# Side-chain substitutions in a minibinder against an Fe/B12 periplasmic-binding protein

The target is the Fe/B12 periplasmic-binding domain-containing protein of Rubrobacter taiwanensis.

Target sequence: MGRLEEAEVLISDYEERVVRLREDLPQSPEETGVAVLQVSSEYVANYSGADSFAGAIVDEIGFAPAQNIPDYEISLELIPDIDADHIFVHAAVSEEEDADEVLDTLLSEPLWQRNPAVREDRAYVVGEHWYGFGLVAANAVLDDLEKYLFEERS

Starting binder sequence: SILREIIELARERGYSRDPDESPVAVFREVLRRNGLDPEEVLRSSSGRRLLLRFFLIRPYIEEIEEQ

Co-folded model of the target and the binder:
């Protein structure tokens, strides 16, 4: 159980980083919607909820989850209706699949182009660490959030 | 502590993408064992932060299991 206590220290360092990011937020961050999407050769899935890894990180910072879509697998017909100001999308691929090809298939869909956030250039392609766990992946998610959401405000 | 109970149950069940073996399913089961309603806990920010801490420690659970 000594490793659990060491993990708690490392979690505290992560939480301090979250505090610093939250200091740069506007007064009402829950008015900013963030979608977290996963695409594979077989599906598009909504992982925006706080019961998912990246969704929990987004929730802790203070942003709201995407609206108008169910949790997990969604039909492509729902993509234009995703209610979010920002969309983060990552691919889930097997070792023999090419993540760029799976992403290009989604990004080429006419339904993708109809989403308002996509049309405003607020949809970001990110790595598979968004479908991860642990502090390395969590800090990488924070790097992406900082890159896409916080740098535009400075 | 609840976090230690989550770790113990995760060892018993292993990690998988199966909904019954997922991290959130383990979390929910520990809450029920302690007489808590998981849906009520997850509506609170403190409950969601507890789940996130479980996600963050998951690699260390695997290391502990080697002992």
């Amino acid at each position: 159980m000594g490793r659990l206590e060491e993990a708690e220290v490392l979690i505290s360092d992560y939480e301090e980083r979250v505090v610093r990011l939250r200091e740069d937020l506007p007064q009402s961050p829950e008015e900013t919607g963030v979608a977290v999407l996963q695409v594979s050769s077989e599906y598009v899935a909504n992982y925006s909820g706080a019961d998912s890894f990246a969704g929990a990180i987004v929730d802790e910072i203070g942003f709201a989850p995407a609206q108008n879509i169910p949790d997990y697998e969604i039909s492509l017909e729902l993509i234009p209706d995703i209610d979010a100001d920002h969309i983060f999308v990552h691919a889930a691929v097997s070792e023999e699949e090419d993540a760029d090809e799976v992403l290009d298939t989604l990004l080429s869909e006419p339904l993708w182009q109809r989403n308002p956030a996509v049309r405003e250039d607020r949809a970001y392609v990110v790595g598979e660490h968004w479908y991860g766990f642990g502090l390395v992946a969590a800090n990488a998610v924070l790097d992406d959030l900082e890159k896409y959401l916080f740098e535009e405000r400075s | 502590s609840i976090l230690r109970e989550i770790i113990e149950l995760a060892r018993e069940r292993g990690y998988s993408r199966d909904p019954d073996e997922s991290p959130v399913a383990v979390f929910r089961e520990v809450l029920r064992r302690n007489g808590l309603d998981p849906e009520e806990v997850l509506r609170s920010s403190s409950g969601r932060r507890l789940l996130l801490r479980f996600f963050l420690i998951r690699p260390y659970i695997e290391e502990i299991e080697e002992q």

All structures and effects on binding described here come from computation, not experiment.

## Phe55 to Leu, Arg58 to His and Pro59 to Tyr

These three substitutions in binder helix 4 are together predicted to be damaging. In the starting design, Phe55 lies against the target's Asp51, Ser52 and Phe53 and forms a main-chain hydrogen bond with its Gly134. Binder Arg58 and Pro59 both meet target Phe133, and Pro59 also meets Gly134. The variant cannot be placed reliably, so the loss cannot be traced to one substitution. The starting design remains the current lead.

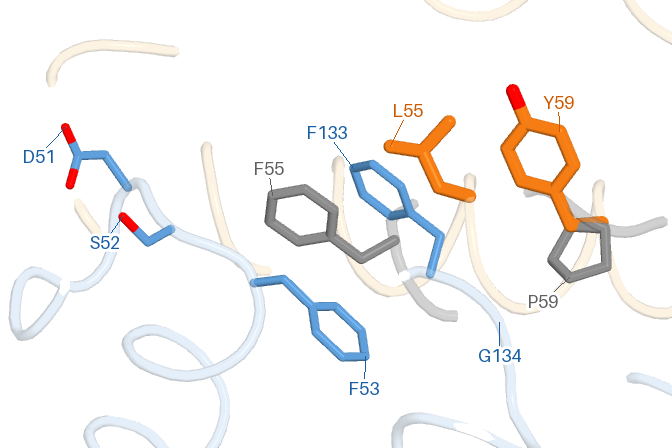
Phe55 to Leu and Pro59 to Tyr beside target Asp51, Ser52, Phe53, Phe133 and Gly134, with old side chains gray, new ones orange and target residues blue. The close-ups each come from a single predicted structure, whose polar contacts are dashed; some don't hold up in repeat predictions, and the text doesn't count them.

## Asp20 to Gln, Ser45 to Arg and Phe55 to Tyr

With this set, the binder is more likely to bind, by the model. Tyr55 keeps the packing on target Ser52 and Phe53 and the main-chain bond to Gly134, while adding a hydrogen bond to the backbone of Asp51. Also in helix 4, Arg45 grazes the target's acidic Asp59 and Glu60, where serine had no stable contact, and binder Arg49 gains a salt bridge with target Glu15. Loop position 20 stays clear of the target.

Tyrosine's ability to pack like phenylalanine while offering a hydroxyl is a plausible explanation, although its effect is not isolated. All three substitutions are carried forward.

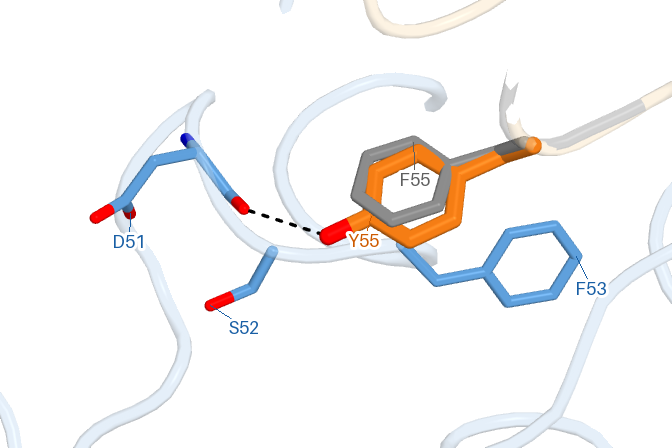
Phe55 to Tyr, shown with target Asp51, Ser52 and Phe53.

## Leu3 to Glu

This substitution in binder helix 1 is predicted to be advantageous. Leu3 has no consistent partner, whereas Glu3 sits near the like charge of target Glu8, and binder Ile57 loses its packing on target Ile11. The contacts do not explain the gain. Glu3 joins the current lead.

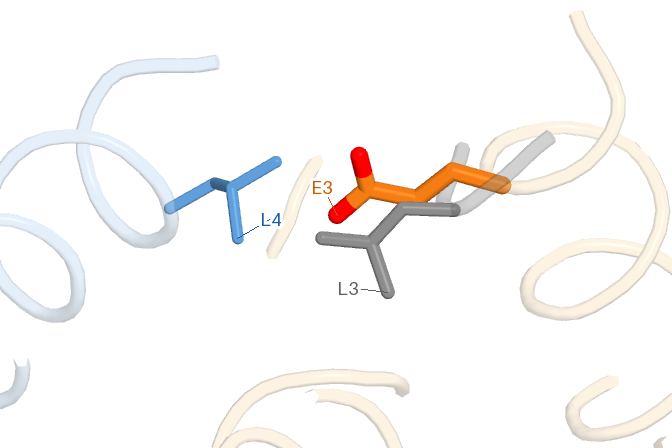
Leu3 to Glu, shown with target Leu4.

## Ile7 to Leu, Arg49 to Glu and Leu56 to Pro

The combination is predicted to be severely harmful and is discarded. In the current lead, Ile7 of helix 1 only brushes target Leu4, and Arg49 of helix 4 only brushes target Glu60. Binder Leu56, by contrast, rests on a hydrophobic patch formed by the target's Ile11, Tyr14 and Leu135.

No dependable binding mode emerges for the variant. Proline could both distort helix 4 and leave that patch uncovered, but placing Glu49 near an acidic target residue may also contribute.

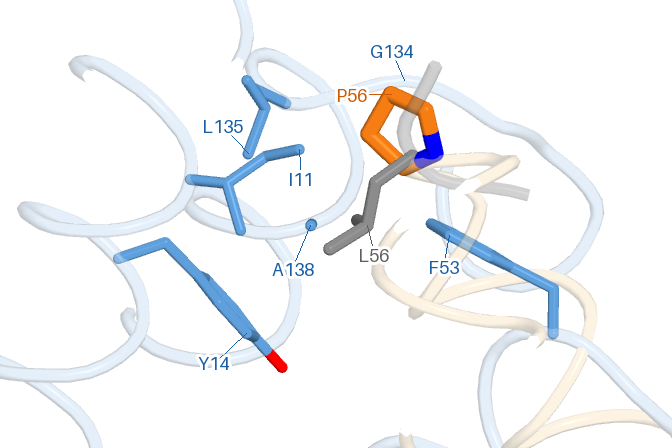
Leu56 to Pro, with the variant laid onto the earlier design's pose, near target Ile11, Tyr14 and Leu135.

## Tyr60 to Val

Valine at this helix 4 position makes the binder less likely to bind, by the model. Tyr60 packs against target Arg3 and Ala7, while Val60 retains only Ala7. The short, branched side chain probably cannot span the surface that the ring covers. The current lead keeps tyrosine.

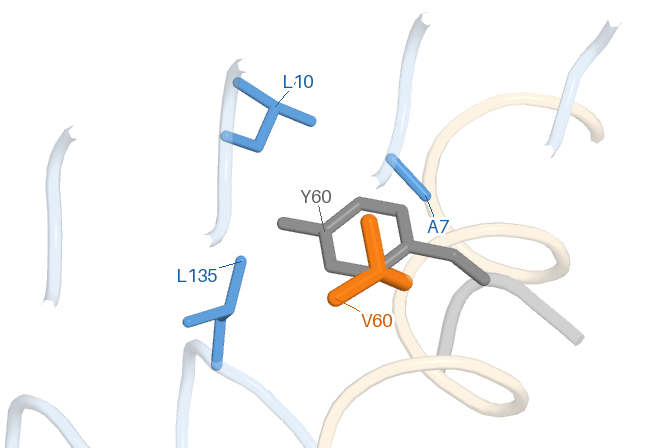
Tyr60 to Val, with the old binder laid onto the new pose, beside target Ala7, Leu10 and Leu135.

## Arg48 to Asn and Tyr55 to Asn

A large predicted loss follows from this helix 4 pair, which is not retained. Binder Arg48 ordinarily packs on target Ala50 and forms a salt bridge with Asp59. Binder Tyr55 covers target Ser52 and Phe53 and hydrogen-bonds to the backbone of Asp51, Phe53 and Gly134. Asparagine offers neither a positive charge nor an aromatic face, so either substitution might explain why the variant finds no convincing placement.

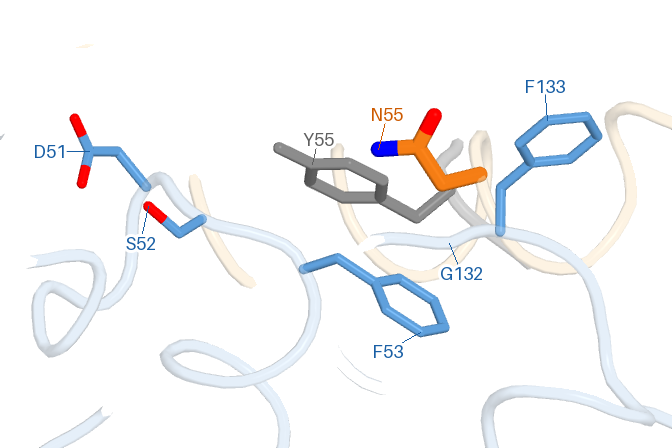
Tyr55 to Asn, shown with target Asp51, Ser52, Phe53, Gly132 and Phe133.

## Ile7 to Trp and Arg49 to Lys

This step is predicted to be harmful. Trp7 in helix 1 packs more fully on target Leu4 than isoleucine does, and Lys49 in helix 4 preserves arginine's marginal contact with target Glu60. Binder Ile57 also regains target Ile11. These apparently benign changes leave the loss unexplained, and the current lead stands.

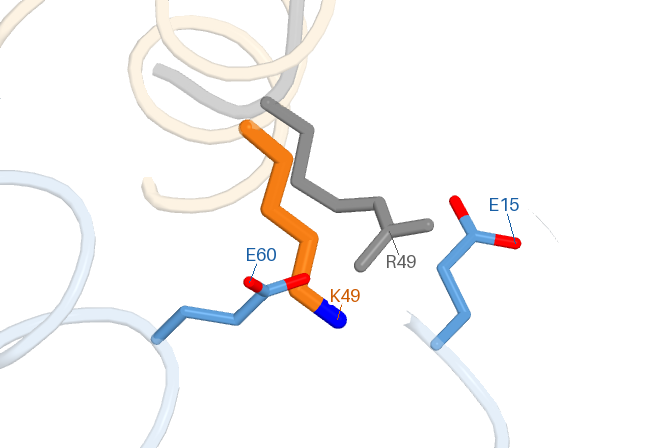
Arg49 to Lys, shown with target Glu15 and Glu60.

## Leu52 to Phe and Ile64 to Tyr

By the model, the resulting binder is far less likely to bind, and it is set aside. Leu52 in helix 4 fits against the target's Ala56, Ile57 and Glu60, whereas Ile64, in the binder's terminal loop, makes only glancing contact with target Arg3. The variant's position on the target is uncertain. A rigid ring may be too bulky for the site that Leu52 occupies, though Tyr64 cannot be excluded as a cause.

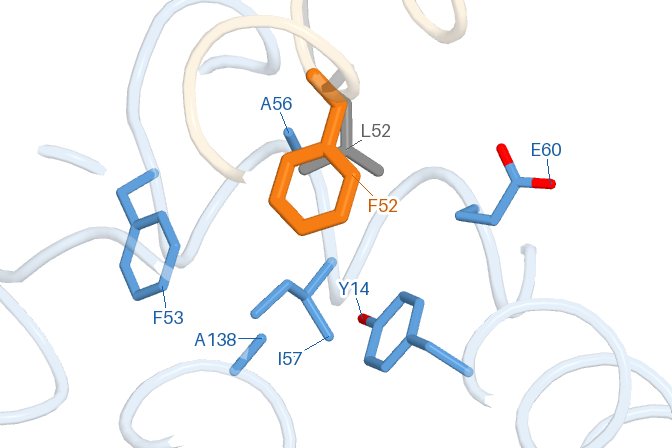
Leu52 to Phe among target Tyr14, Phe53, Ala56, Ile57, Glu60 and Ala138.

## Ile57 to Ala

Shortening this helix 4 side chain is predicted to be damaging. Binder Ile57 packs on target Leu4, but alanine loses that contact and merely skims target Ile11. Elsewhere, binder Arg53 loses a salt bridge with target Glu8, while binder Gln20 gains packing on target Tyr131. A methyl group seems too small to maintain the hydrophobic contact with Leu4, and isoleucine stays.

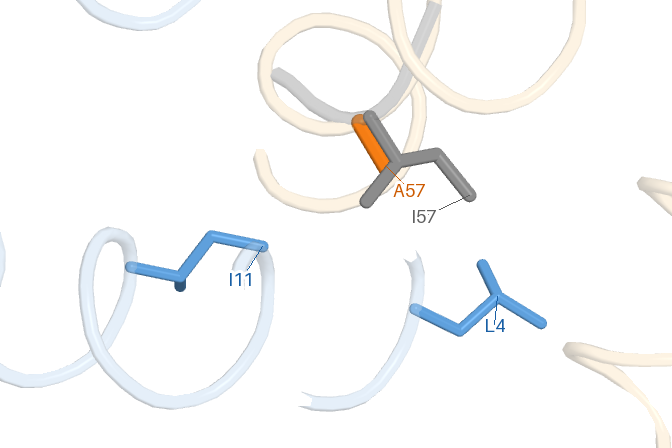
Ile57 to Ala, shown with target Leu4 and Ile11.

## Leu52 to Phe, Arg53 to Asn and Ile57 to Phe

Together, these helix 4 substitutions are predicted to be very harmful, and none is kept. They alter the residues that pack on target Ala56, Ile57 and Glu60 (Leu52), pair with target Glu8 (Arg53) and cover target Leu4 (binder Ile57). The model yields no trustworthy arrangement for the complex. Both variants containing Phe52 thus fare badly, which is consistent with crowding there, although neither tests it alone.

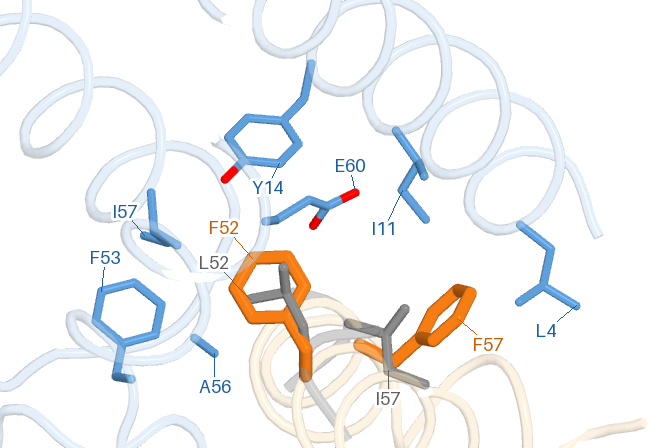
Leu52 to Phe and Ile57 to Phe, shown with target Leu4, Ile11, Tyr14, Ala56, Ile57 and Glu60.

## Arg58 to Val

Here the prediction is that the substitution is helpful. Valine in helix 4 packs on target Phe133, as arginine does, so the contact appears not to need a charge. A neighboring binder loop also engages: Tyr15 packs on Phe133, and Arg17 forms a salt bridge with target Glu128. The compact, nonpolar side chain may suit the aromatic ring while leaving room for this loop to approach. Val58 enters the current lead.

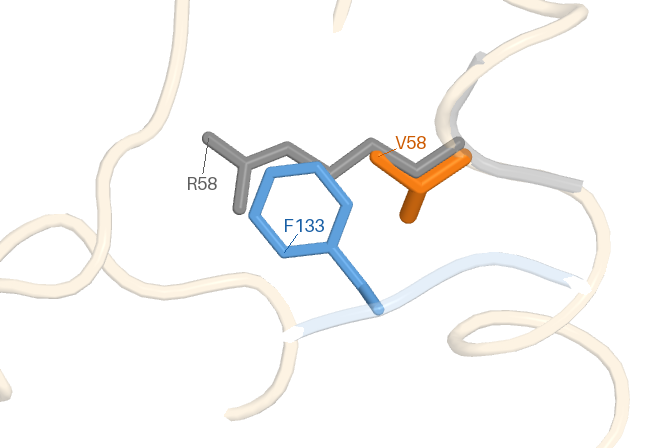
Arg58 to Val, shown with target Phe133.

## Glu12 to Arg, Asn34 to His and Ile64 to Glu

This variant is much more likely to bind, by the model, and becomes the current lead. Positions 12 in helix 1 and 34 in helix 2 have no lasting target contact before or after. In the terminal loop, Glu64 exchanges isoleucine's packing on target Leu4 for light contact with Met1, Gly2 and Leu4. Binder Tyr60 gains packing on target Leu135. Such modest shifts do not account for so large a gain, and no single substitution can be credited.

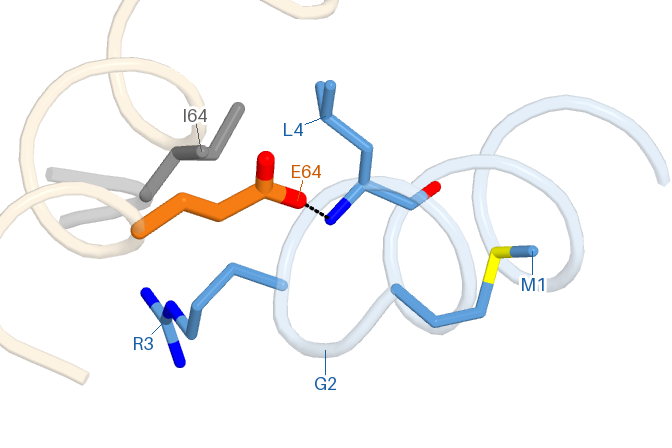
Ile64 to Glu, shown with target Met1, Gly2, Arg3 and Leu4.

## Ile57 to Leu

The exchange of one isomer for another in helix 4 is predicted to be strongly damaging. Binder Ile57 now packs on both target Leu4 and Ile11, whereas leucine reaches only Ile11. Binder Pro23 also loses target Phe133, although binder Leu52 gains contact with the target's Ile57. Since alanine likewise gives up Leu4, this position appears to need isoleucine's shape as well as its hydrophobicity. Isoleucine is retained.

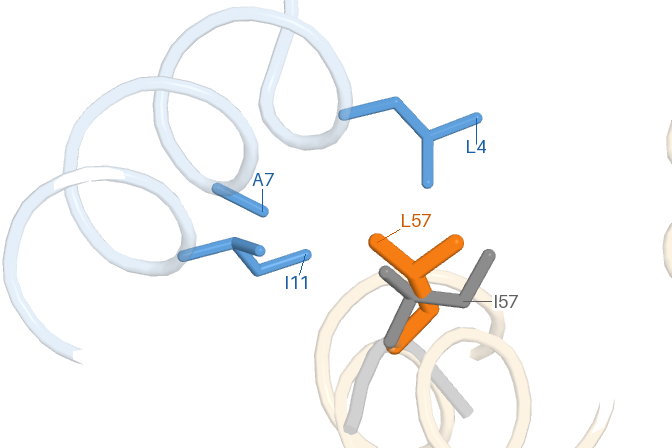
Ile57 to Leu, shown with target Leu4, Ala7 and Ile11.

## Ser44 to Thr and Tyr60 to Val

The model makes this pair far less likely to bind than the current lead, which is unchanged. Loop position 44 has no regular target contact with either side chain. In helix 4, Tyr60 spans target Arg3, Ala7 and Leu135, but valine keeps only a faint contact with Leu135. Binder Glu3 also comes near the like-charged target Glu8. Because Val60 alone is already predicted to be harmful, losing the ring is the likelier cause.

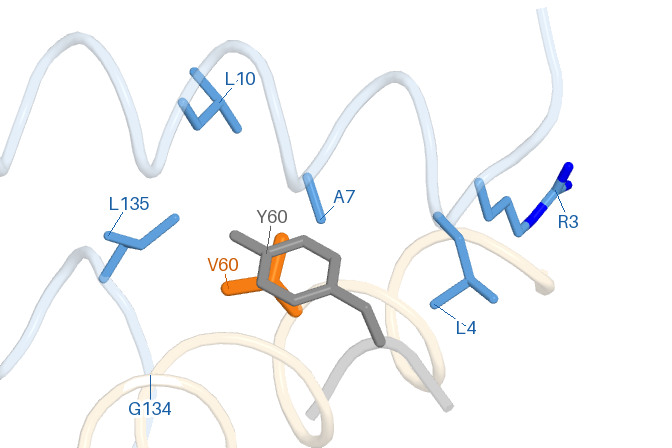
Tyr60 to Val, shown with target Arg3, Ala7, Leu10 and Leu135.

## Ile6 to Leu and Val24 to Leu

These two substitutions are predicted to be advantageous, and both are adopted. Position 6 in helix 1 remains away from the target, while Leu24 in helix 2 packs on target Asp51, as valine does. Binder Arg28 gains a hydrogen bond to target Tyr72, and binder Ile7 packs on target Leu4, although binder Ile57 loses target Ile11. The benefit may arise indirectly, from how the helices settle, and cannot be assigned to either leucine.

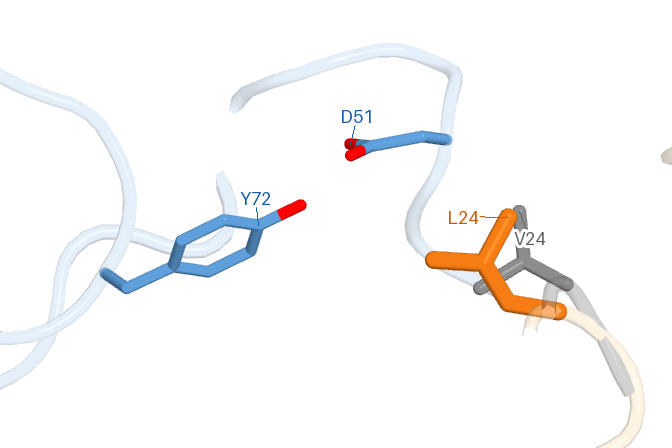
Val24 to Leu, shown with target Asp51 and Tyr72.

## Arg11 to Glu, Tyr15 to Trp and Tyr60 to Trp

This set is predicted to be highly damaging and is rejected. In the current lead, Arg11 of helix 1 grazes target Leu4, loop residue Tyr15 packs on target Phe133, and Tyr60 of helix 4 covers target Arg3, Ala7 and Leu10. None of the replacements holds a stable contact. Binder Arg17 loses its backbone hydrogen bond to target Tyr131 and its packing on Phe133, and binder Arg28 loses target Tyr72, although binder Arg53 gains a salt bridge with target Glu15.

The larger rings may fit poorly where tyrosine sits, but their effects cannot be separated from the charge reversal at position 11.

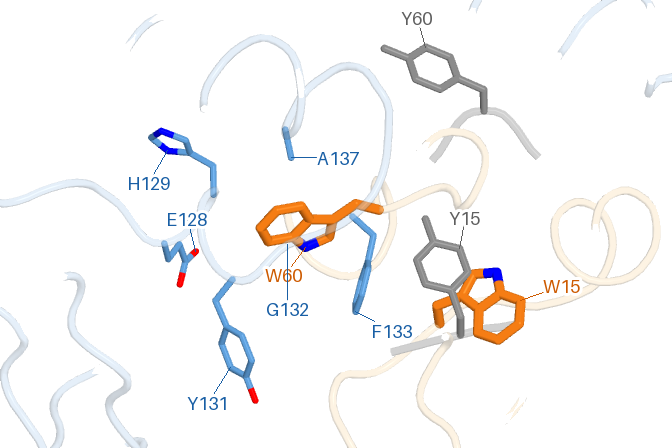
Tyr60 to Trp and Tyr15 to Trp, with the old binder laid onto the new pose, shown with target Glu128, Tyr131, Gly132 and Phe133.

## The resulting design

The best design overall is the lead obtained with Ile6 to Leu and Val24 to Leu. It also carries Glu3, Arg12, Gln20, His34, Arg45, Tyr55, Val58 and Glu64. By the model, it is far more likely to bind than the starting design, and its interface is predicted with confidence.

Final binder sequence: SIERELIELARRRGYSRDPQESPLAVFREVLRRHGLDPEEVLRSRSGRRLLLRFYLIVPYIEEEEEQ

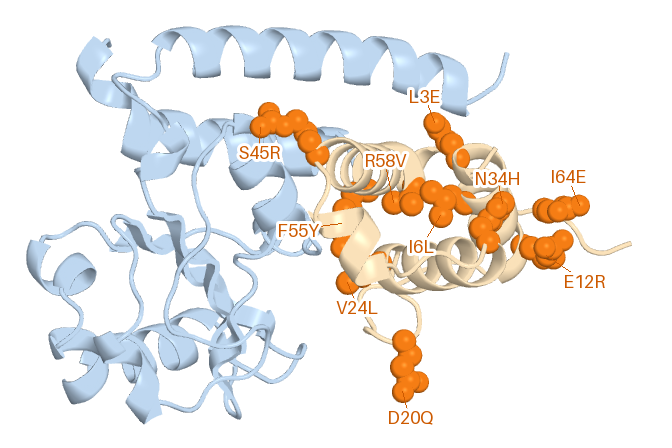
The whole final complex, with the target pale blue, the binder pale orange and side chains that differ from the start as orange spheres.

## What the predictions favor against this target

Binder helix 4 carries most of the interface. Single substitutions give the clearest guidance: the predictions favor isoleucine at position 57 against target Leu4, compact valine at 58 against target Phe133, and tyrosine at 60 across target Arg3, Ala7 and Leu10.

Combined substitutions suggest keeping Leu52 against the target's Ala56, Ile57 and Glu60, Leu56 against its Tyr14 and Leu135, and Pro59 against its Phe133 and Gly134. Tyrosine appears to suit position 55, where it packs on the target's Asp51 to Phe53 loop and hydrogen-bonds to its backbone. Binder Tyr15 and Pro23 add further cover for Phe133.

Around this core, the modelled interface pairs basic side chains with target acids: binder Arg17 with Glu128, Arg28 with Asp51, Arg48 with Asp59 and Arg53 with Glu8.

The predictions disfavor alanine or leucine at binder position 57 and valine at 60. Less certainly, they argue against proline at 56, phenylalanine at 52, asparagine at 48, 53 or 55, and tryptophan at 7, 15 or 60. They favor preserving the fitted shapes of helix 4 while exploring peripheral positions, where gains can appear without an evident contact to explain them.